The surface this binder covers is a continuous patch made of one short strand, the loops on either side of it and the helix that follows. The strand offers an exposed backbone edge and charged side chains, the loops supply polar and greasy spots, and the helix adds an acidic residue and a histidine. The patch belongs to G protein-coupled receptor LGR4 from Uabimicrobium amorphum, and the sequence used may be only one domain of that protein. Everything said here about structure and binding was computed, not measured in an experiment.

Target sequence: MYAKSLHNLQRLELADTNIGDKDLRHLANLPKLRTLILENTDITNGGLQHLVKLNNMESLSLKKTKVDNDALVYLRQFPRLEELHLKGTKITLETMYKIQEFAPRCKIKY
Starting binder, 75 residues: MKKGIMATLTRTVSPDGTESQTLRIPPVTKEEYERIERELKNDPNVIQLPYHDPDVAPMTASERLAAILEEARRQ

Modelled complex:
Amino acid sequence: MYAKSLHNLQRLELADTNIGDKDLRHLANLPKLRTLILENTDITNGGLQHLVKLNNMESLSLKKTKVDNDALVYLRQFPRLEELHLKGTKITLETMYKIQEFAPRCKIKY
Amino acid sequence: MKKGIMATLTRTVSPDGTESQTLRIPPVTKEEYERIERELKNDPNVIQLPYHDPDVAPMTASERLAAILEEARRQ
Repeated sequence: MYAKSLHNLQRLELADTNIGDKDLRHLANLPKLRTLILENTDITNGGLQHLVKLNNMESLSLKKTKVDNDALVYLRQFPRLEELHLKGTKITLETMYKIQEFAPRCKIKY
Repeated sequence: MKKGIMATLTRTVSPDGTESQTLRIPPVTKEEYERIERELKNDPNVIQLPYHDPDVAPMTASERLAAILEEARRQ
């Protein structure tokens, strides 16, 4: 009986909400989460630290968030990442290529 | 036109019998919420959580997310 735990939650769409970094603490115990959409929120690099224990993450959208090149330290910690959306962030093309080097199978939408 | 917060929790069963959940929290106007409510009224796989109207009960983004997650956990 797990209706109260969200233990089967695989997809969470939070686009266009005004959530910030500390709000992501609520997501730390979603063990099956594969897809997280944070487009157009107030997330910065520091928010990503709350997500690094989500080991099943396959798709992450950070479009139009405040993340920049310093997000690299957290983005490398997602072992199953297959898709990453970075359009509208402060991440430079040079950093995008660095991400591609450690995640060669990840489709980066830049 | 002010947009409030709606949340839907959708239960999906994959062909192999695996259950999963999707939680969507889009900003919507009250009119959009009511239209969606009518469309989803009898769908047994979708739970639509109560509309959070910013004009009636202003909440910080943090308070809204926490409340939605708590309500979804009760479903």

The starting binder met this patch with two elements. Its strand 2 ran beside the target's strand: the backbones of Gln21, Leu23 and Ile25 hydrogen-bonded with the target's backbone between Asn8 and Glu13. The side chain of the binder's Leu23 lay on the target's Leu9 and Leu12, Ile25 lay on Leu14, and Arg24 formed a salt bridge with the target's Glu13. The binder's helix 2 covered the rest. Its Leu65 and Leu69 reached the target's helix at Asp23 and His26, Ser62 hydrogen-bonded to Asp23, and Ala72 and Arg73 sat near the target's Ser5 and Leu6. This design was the first reference. Each variant below was built on the reference of the moment and compared with it.

The first variant carried R73E, a charge reversal near the end of the binder's helix 2. The replacement was predicted to be harmless, neither better nor worse, and the reference stayed as it was. Arg73 had rested against the target's Ser5 and Leu6, whereas Glu73 kept only the contact with Leu6. Neither of those target residues is charged, which may be why reversing the charge mattered so little.

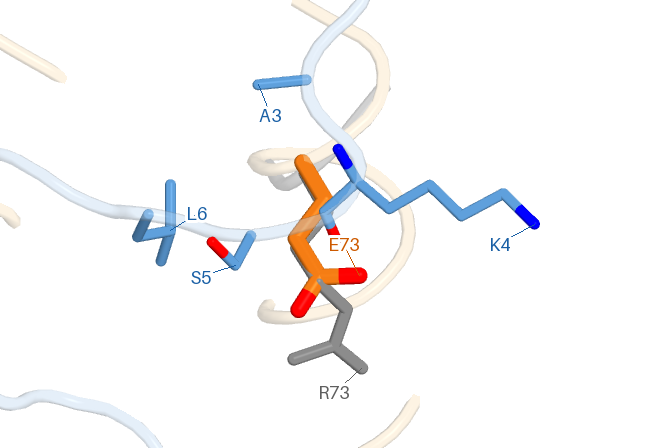
Close-up of R73E with the target's Ala3, Lys4, Ser5 and Leu6; the old side chain is gray, the new one orange and the target's residues blue. Here and below, any dashes link polar atoms that lie close in one sampled model; only those that persist from model to model count as bonds in the text.

The next variant combined E19S, at the start of the binder's strand 2, with S62Y, in the first turns of helix 2. The pair was predicted to be harmful, and the reference was kept. At position 19 little changed: Glu19 had only grazed the target's Asn8, and Ser19 only grazed Gln10. At position 62 the small serine had hydrogen-bonded to the target's Asp23. Tyr62 lay against Asp23 and His26 and hydrogen-bonded to His26, while the binder's Leu9 gained a contact with the target's Tyr2. More contacts therefore did not bring a better prediction. The bulk of tyrosine may have fitted poorly here, but the two replacements were not separated.

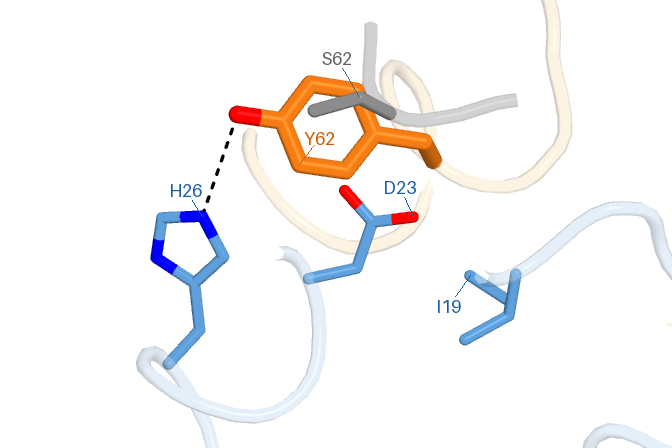
Close-up of S62Y with the target's Ile19, Asp23 and His26.

L65F came next, in the middle of the binder's helix 2, facing the target's helix. It was predicted to be helpful by a large margin, and the variant became the new reference. Leu65 had touched the target's Asp23 and His26. Phe65 kept both and also reached Leu14 and Ile19, two greasy residues in the loop between the target's strand and helix. A larger, aromatic side chain probably covered more nonpolar surface there. The backbone of the binder's Ala72 also gained a hydrogen bond to the target's Ser5.

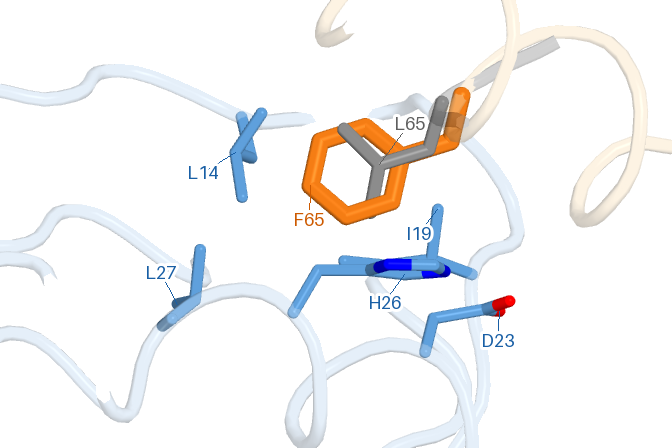
Close-up of L65F with the target's Leu14, Ile19, Asp23, His26 and Leu27.

Q48F replaced a polar residue with an aromatic one in the binder's strand 3, away from the target. The variant was predicted to be helpful, a plain gain, and it replaced the reference. The contacts do not explain this. Neither Gln48 nor Phe48 had a lasting contact with the target, and two hydrogen bonds to the target's Ser5 disappeared, one from the side chain of the binder's Gln21 and one from the backbone of Ala72. Any benefit may have come from within the binder itself, but that is a guess.

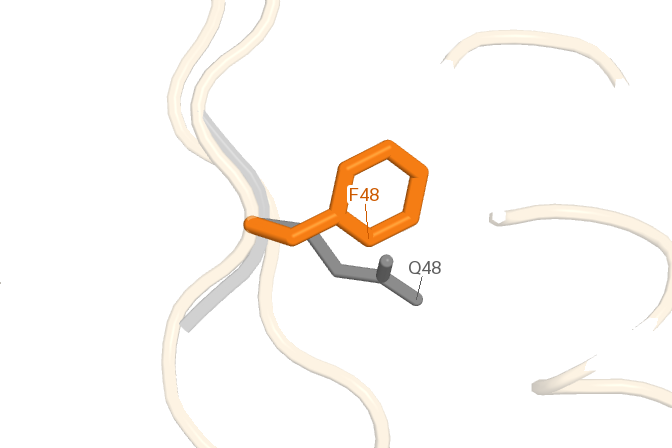
Close-up of Q48F, with no target residue close enough to be drawn.

The following variant joined P26G, near the end of the binder's strand 2, with A66P, in helix 2. Together they were predicted to be helpful, again plainly, and the double variant became the reference. Pro26 had made no steady contact, and Gly26 only brushed the target's Ala15 and Thr17. Ala66 had scarcely met the target's His26, while Pro66 rested firmly against it. Nearby, the binder's Thr60 gained a hydrogen bond and side-chain contact with the target's Asn18, and Ala61 shifted its contact from Asn18 to Thr17. The added contacts around the start of helix 2 may have contributed, but the gain belongs to the pair and cannot be assigned to either replacement.

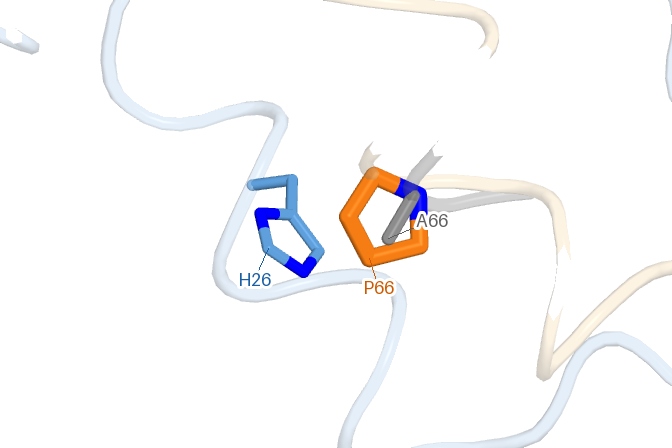
Close-up of A66P with the target's His26.

L23V trimmed a side chain in the centre of the binder's strand 2. It was predicted to be harmful, and the reference did not change. Both Leu23 and Val23 lay on the target's Leu9 and Leu12, and both kept the backbone hydrogen bonds with Arg11 and Glu13, so the list of contacts was the same before and after. The likeliest reason is size: valine is smaller than leucine and would fill less of the space between the two target leucines.

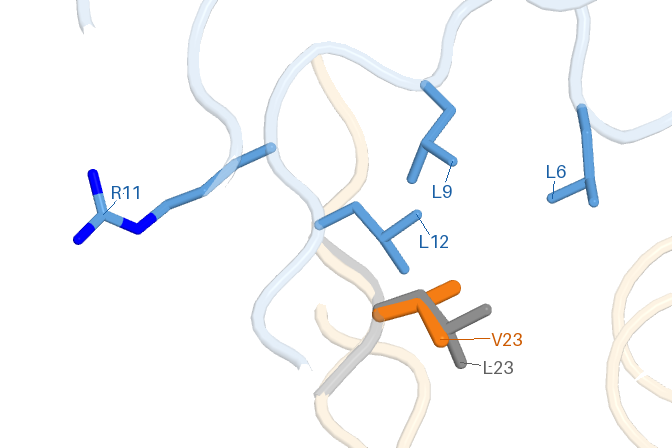
Close-up of L23V with the target's Leu6, Leu9, Arg11 and Leu12.

In the next variant, V56E in a loop of the binder was paired with R64L in helix 2. The combination was predicted to be harmful, so the reference was retained. None of the four side chains, old or new, held a steady contact with the target. The changes appeared elsewhere: the binder's Ser62 lost its contact with the target's Asn18, and Phe65 lost Leu14 and Asp23, while the binder's Leu9 and Gln21 gained contact with the target's Leu6 and Ile47 with Met1. The weakened grip of Phe65 fits the poorer prediction, though it does not show which replacement was responsible.

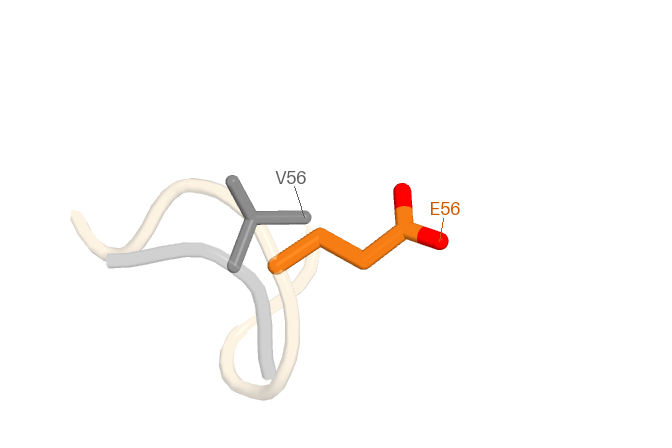
Close-up of V56E, with no target residue close enough to be drawn.

Then came L9V, in the binder's strand 1, together with L69I, toward the end of helix 2. This pair was predicted to be harmful, and the reference stood. The binder's Leu9 had only grazed the target's own Leu9, and Val9 touched nothing steadily. Leu69 had rested against the target's His26, but Ile69 lost that contact and merely brushed Leu6. Isoleucine is as greasy as leucine but differently shaped, so the lost histidine contact may reflect shape rather than polarity. The two effects were not tested apart.

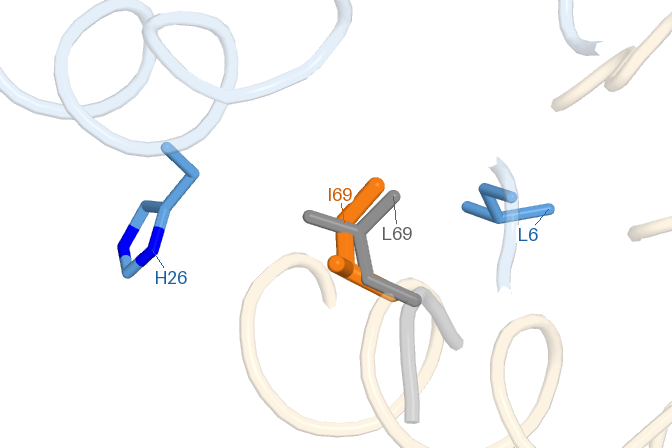
Close-up of L69I with the target's Leu6 and His26.

P50K put a positive charge into a loop of the binder. The variant was predicted to be harmless, with no real difference, and the reference remained. Neither Pro50 nor Lys50 made a steady contact with the target, and no other contact changed. A residue this far from the interface had little direct means of affecting it.

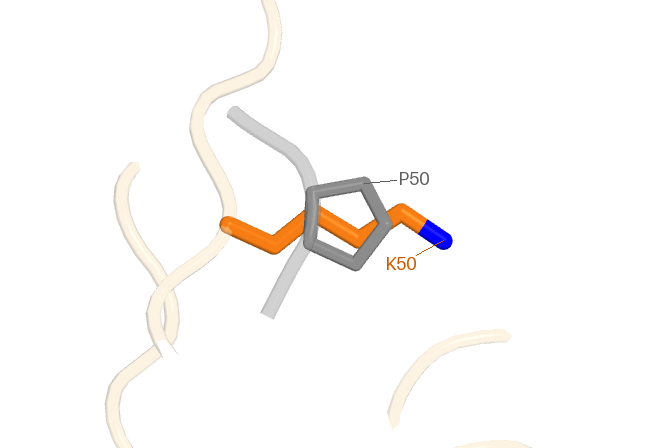
Close-up of P50K, with no target residue close enough to be drawn.

H52Q and V56E, both in loops of the binder, were tried together. They were predicted to be harmless as a pair, and the reference was unchanged. No side chain at either position, old or new, held on to the target. The only difference was that the binder's Gln21 lost its side-chain contact with the target's Asn8. Because V56E was tolerated here, it looks a less likely source of the harm seen when it accompanied R64L, although neither replacement was tested alone.

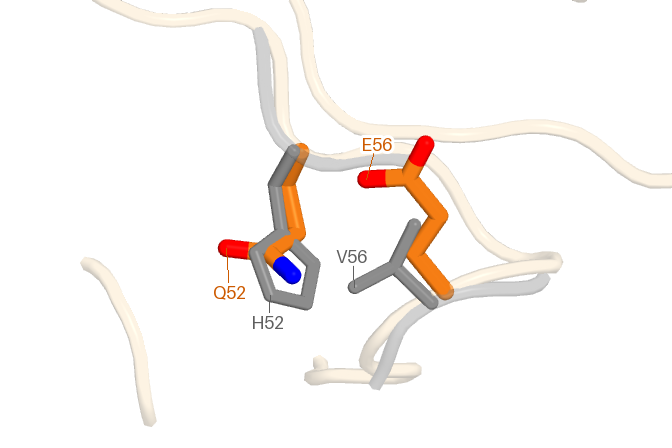
Close-up of H52Q and V56E, with no target residue close enough to be drawn.

K41R exchanged one positively charged residue for another in a loop of the binder. As a variant it was predicted to be neutral, and the reference was not replaced. Neither side chain had a steady contact with the target, and the rest of the interface was as before. With the charge kept and the target out of reach, little change would be expected.

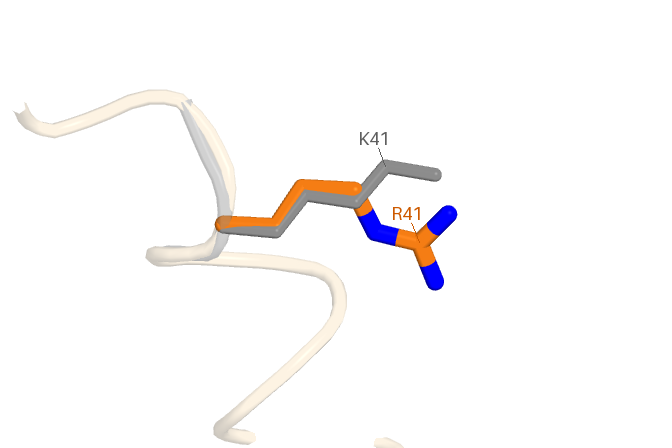
Close-up of K41R, with no target residue close enough to be drawn.

A67L enlarged a small residue in the binder's helix 2. It was predicted to be harmless, about level with the reference, which was kept. Neither Ala67 nor Leu67 touched the target steadily, but the neighbouring Pro66 lost its contact with the target's His26. That this loss carried no visible penalty suggests the contact was not essential.

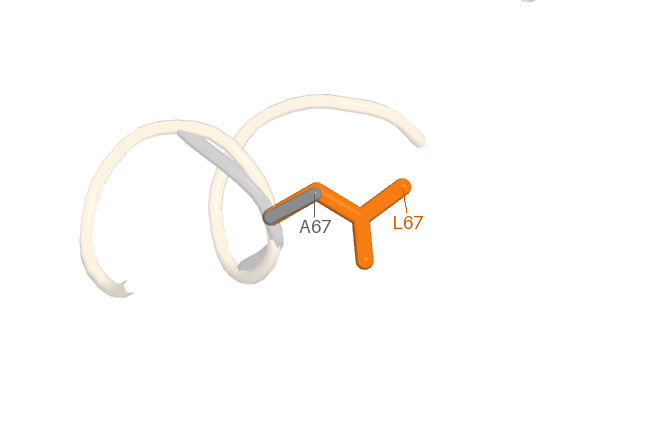
Close-up of A67L, with no target residue close enough to be drawn.

The next variant held P27D, at the end of the binder's strand 2, and T60E, in the loop just before helix 2. It was predicted to be strongly harmful, and the reference stayed in place. Pro27 had rested against the target's Asp16, while Asp27 only grazed Asp16, Thr17 and Asn18. Thr60 had hydrogen-bonded to the target's Asn18 and lain against it, and Glu60 lost both interactions. Setting a negative charge beside the target's Asp16 would be expected to cause repulsion, a plausible part of the damage, but the share due to each replacement is unknown.

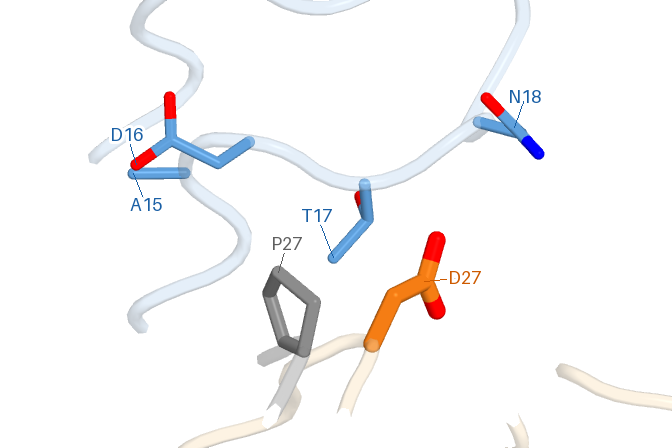
Close-up of P27D with the target's Ala15, Asp16, Thr17 and Asn18.

E19K reversed the charge at the start of the binder's strand 2. The change was predicted to be harmless, so the reference was left alone. Glu19 had made slight contact with the target's Asn8, and Lys19 made equally slight contact with Asn8 and Gln10. Both target residues are uncharged, so the sign of the charge probably counted for little.

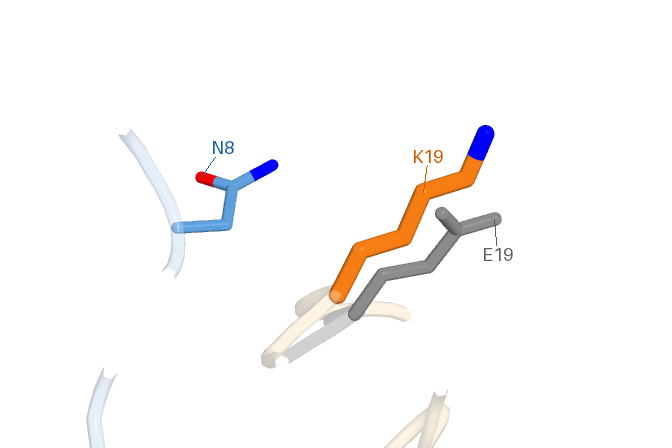
Close-up of E19K with the target's Asn8.

S62A removed a hydroxyl group from the binder's helix 2. The variant was predicted to be harmless, on a par with the reference, which remained. Ser62 had hydrogen-bonded to the target's Asp23, and Ala62 could not. What survived was the hydrogen bond from the residue's backbone to the target's Asn18 and the contact with that residue, and Ala62 also lay against Ile19. The added nonpolar contact may have offset the lost hydrogen bond.

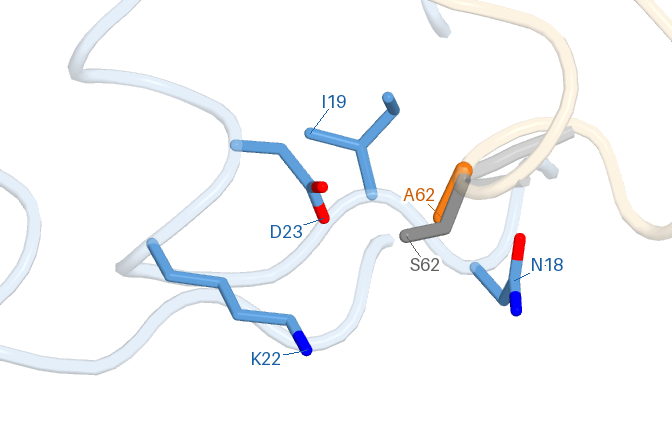
Close-up of S62A with the target's Asn18, Ile19, Lys22 and Asp23.

Q21N shortened a polar side chain in the binder's strand 2. It was predicted to be neutral, and the reference held. Gln21 had shared backbone hydrogen bonds with the target's Asn8, Gln10 and Arg11 and had touched Asn8 and Leu9. Asn21 kept the backbone bonds with Gln10 and Arg11 but lost the rest. Elsewhere, the binder's Thr22 gained contact with the target's Glu13, and Leu69 with Leu6. These gains may have balanced the losses.

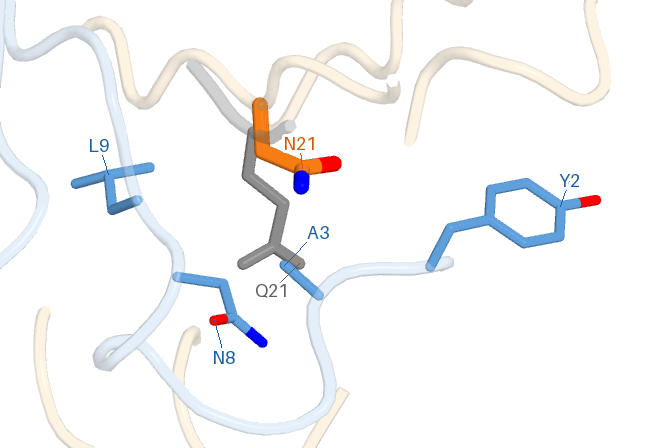
Close-up of Q21N with the target's Tyr2, Ala3, Asn8 and Leu9.

A61L put a large greasy residue at the start of the binder's helix 2. The variant was predicted to be harmful, and the reference was kept. Leu61 retained Ala61's contact with the target's Thr17 and its backbone hydrogen bond to Asn18, and it added a contact with Ile19. However, the binder's Thr60 lost its hydrogen bond and contact with the target's Asn18, and Ser62 lost its contact there too. The larger side chain probably crowded its neighbours away from Asn18.

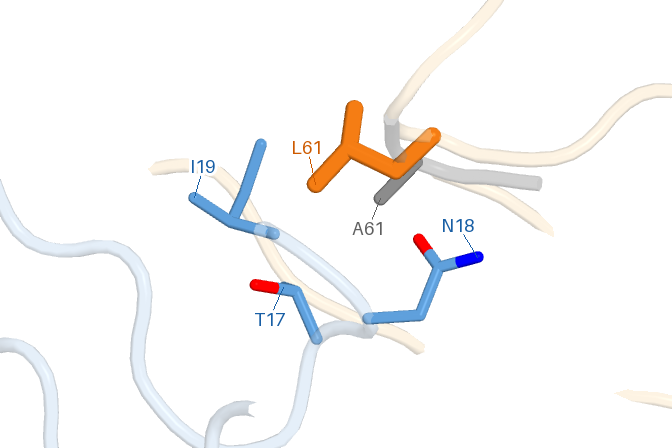
Close-up of A61L with the target's Thr17, Asn18 and Ile19.

P66M replaced the proline in the binder's helix 2 with a long, flexible, nonpolar residue. It was predicted to be harmless, and the reference was unchanged. Both Pro66 and Met66 rested against the target's His26. Around them, the binder's Thr60 lost its interactions with the target's Asn18, Ala61 moved from Thr17 to Asn18, and the side chain of Arg64 gained a hydrogen bond to the backbone of Thr17. Keeping a nonpolar side chain against His26 may be why the exchange was tolerated.

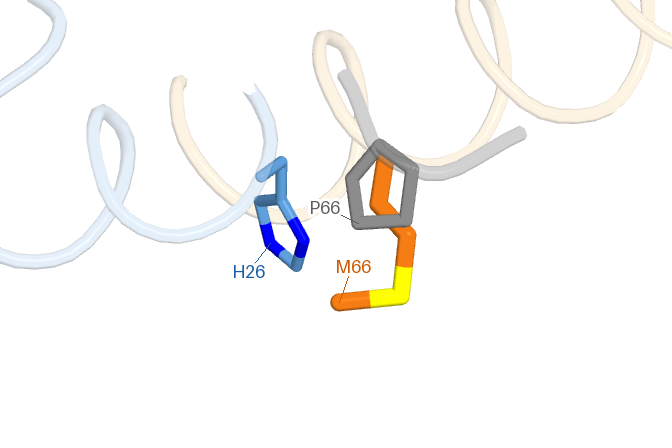
Close-up of P66M with the target's His26.

E19Q removed the charge at position 19 while nearly keeping the side chain's size. This variant too was predicted to be harmless, and the reference stayed. Glu19 and Gln19 both made only slight contact with the target's Asn8. As with E19K, charge appeared to matter little beside this neutral residue.

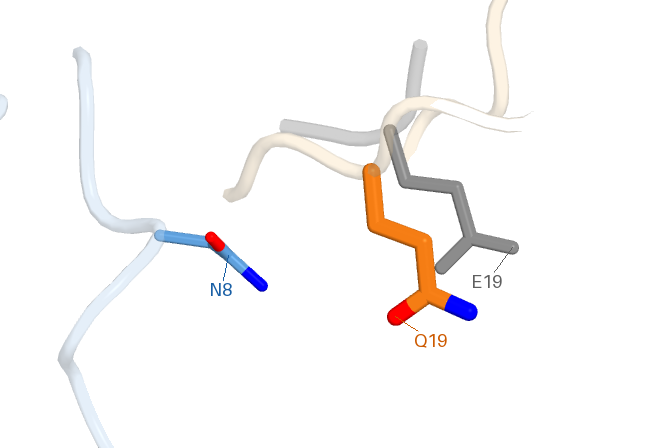
Close-up of E19Q with the target's Asn8.

The overall best was therefore the reference that had stood since P26G and A66P were added. It carried those two replacements together with L65F and Q48F, and it was predicted to be much better than the starting binder.

Final binder: MKKGIMATLTRTVSPDGTESQTLRIGPVTKEEYERIERELKNDPNVIFLPYHDPDVAPMTASERFPAILEEARRQ

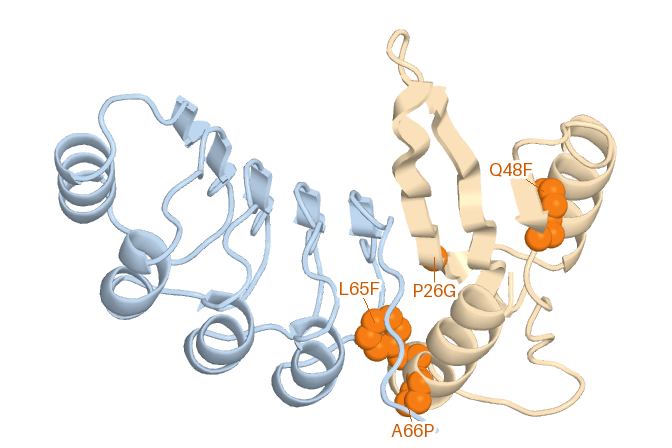
The whole final complex, with the target pale blue, the binder pale orange and the side chains that differ from the start shown as orange spheres.

Taken together, the predictions favor a binder that meets this target with a paired strand and a helix. In the strand, the backbones of residues 21, 23 and 25 line up with the target's edge from Asn8 to Glu13. Position 23 wants the full size of leucine against the target's Leu9 and Leu12, since valine was predicted to be worse. Arg24 suits the target's Glu13 and Ile25 suits Leu14, though neither was varied. Position 21 tolerated asparagine, and position 19 accepted lysine or glutamine.

In the helix, position 65 is the clearest lesson: a large aromatic side chain is favored, spanning the target's Leu14, Ile19, Asp23 and His26. Position 61 is better small, to leave room for contacts with the target's Asn18. Position 62 accepted serine or alanine, and tyrosine is doubtful there, having failed only in company with E19S. Position 66 accepted proline or methionine beside His26. Leucine at 69 seems worth keeping, although L69I was tested only with L9V.

The main thing to avoid is added negative charge near the target's Asp16 and Asn18, where P27D and T60E together were strongly unfavorable. Away from the interface, most replacements made no predicted difference. Q48F was the exception, and its benefit remains unexplained.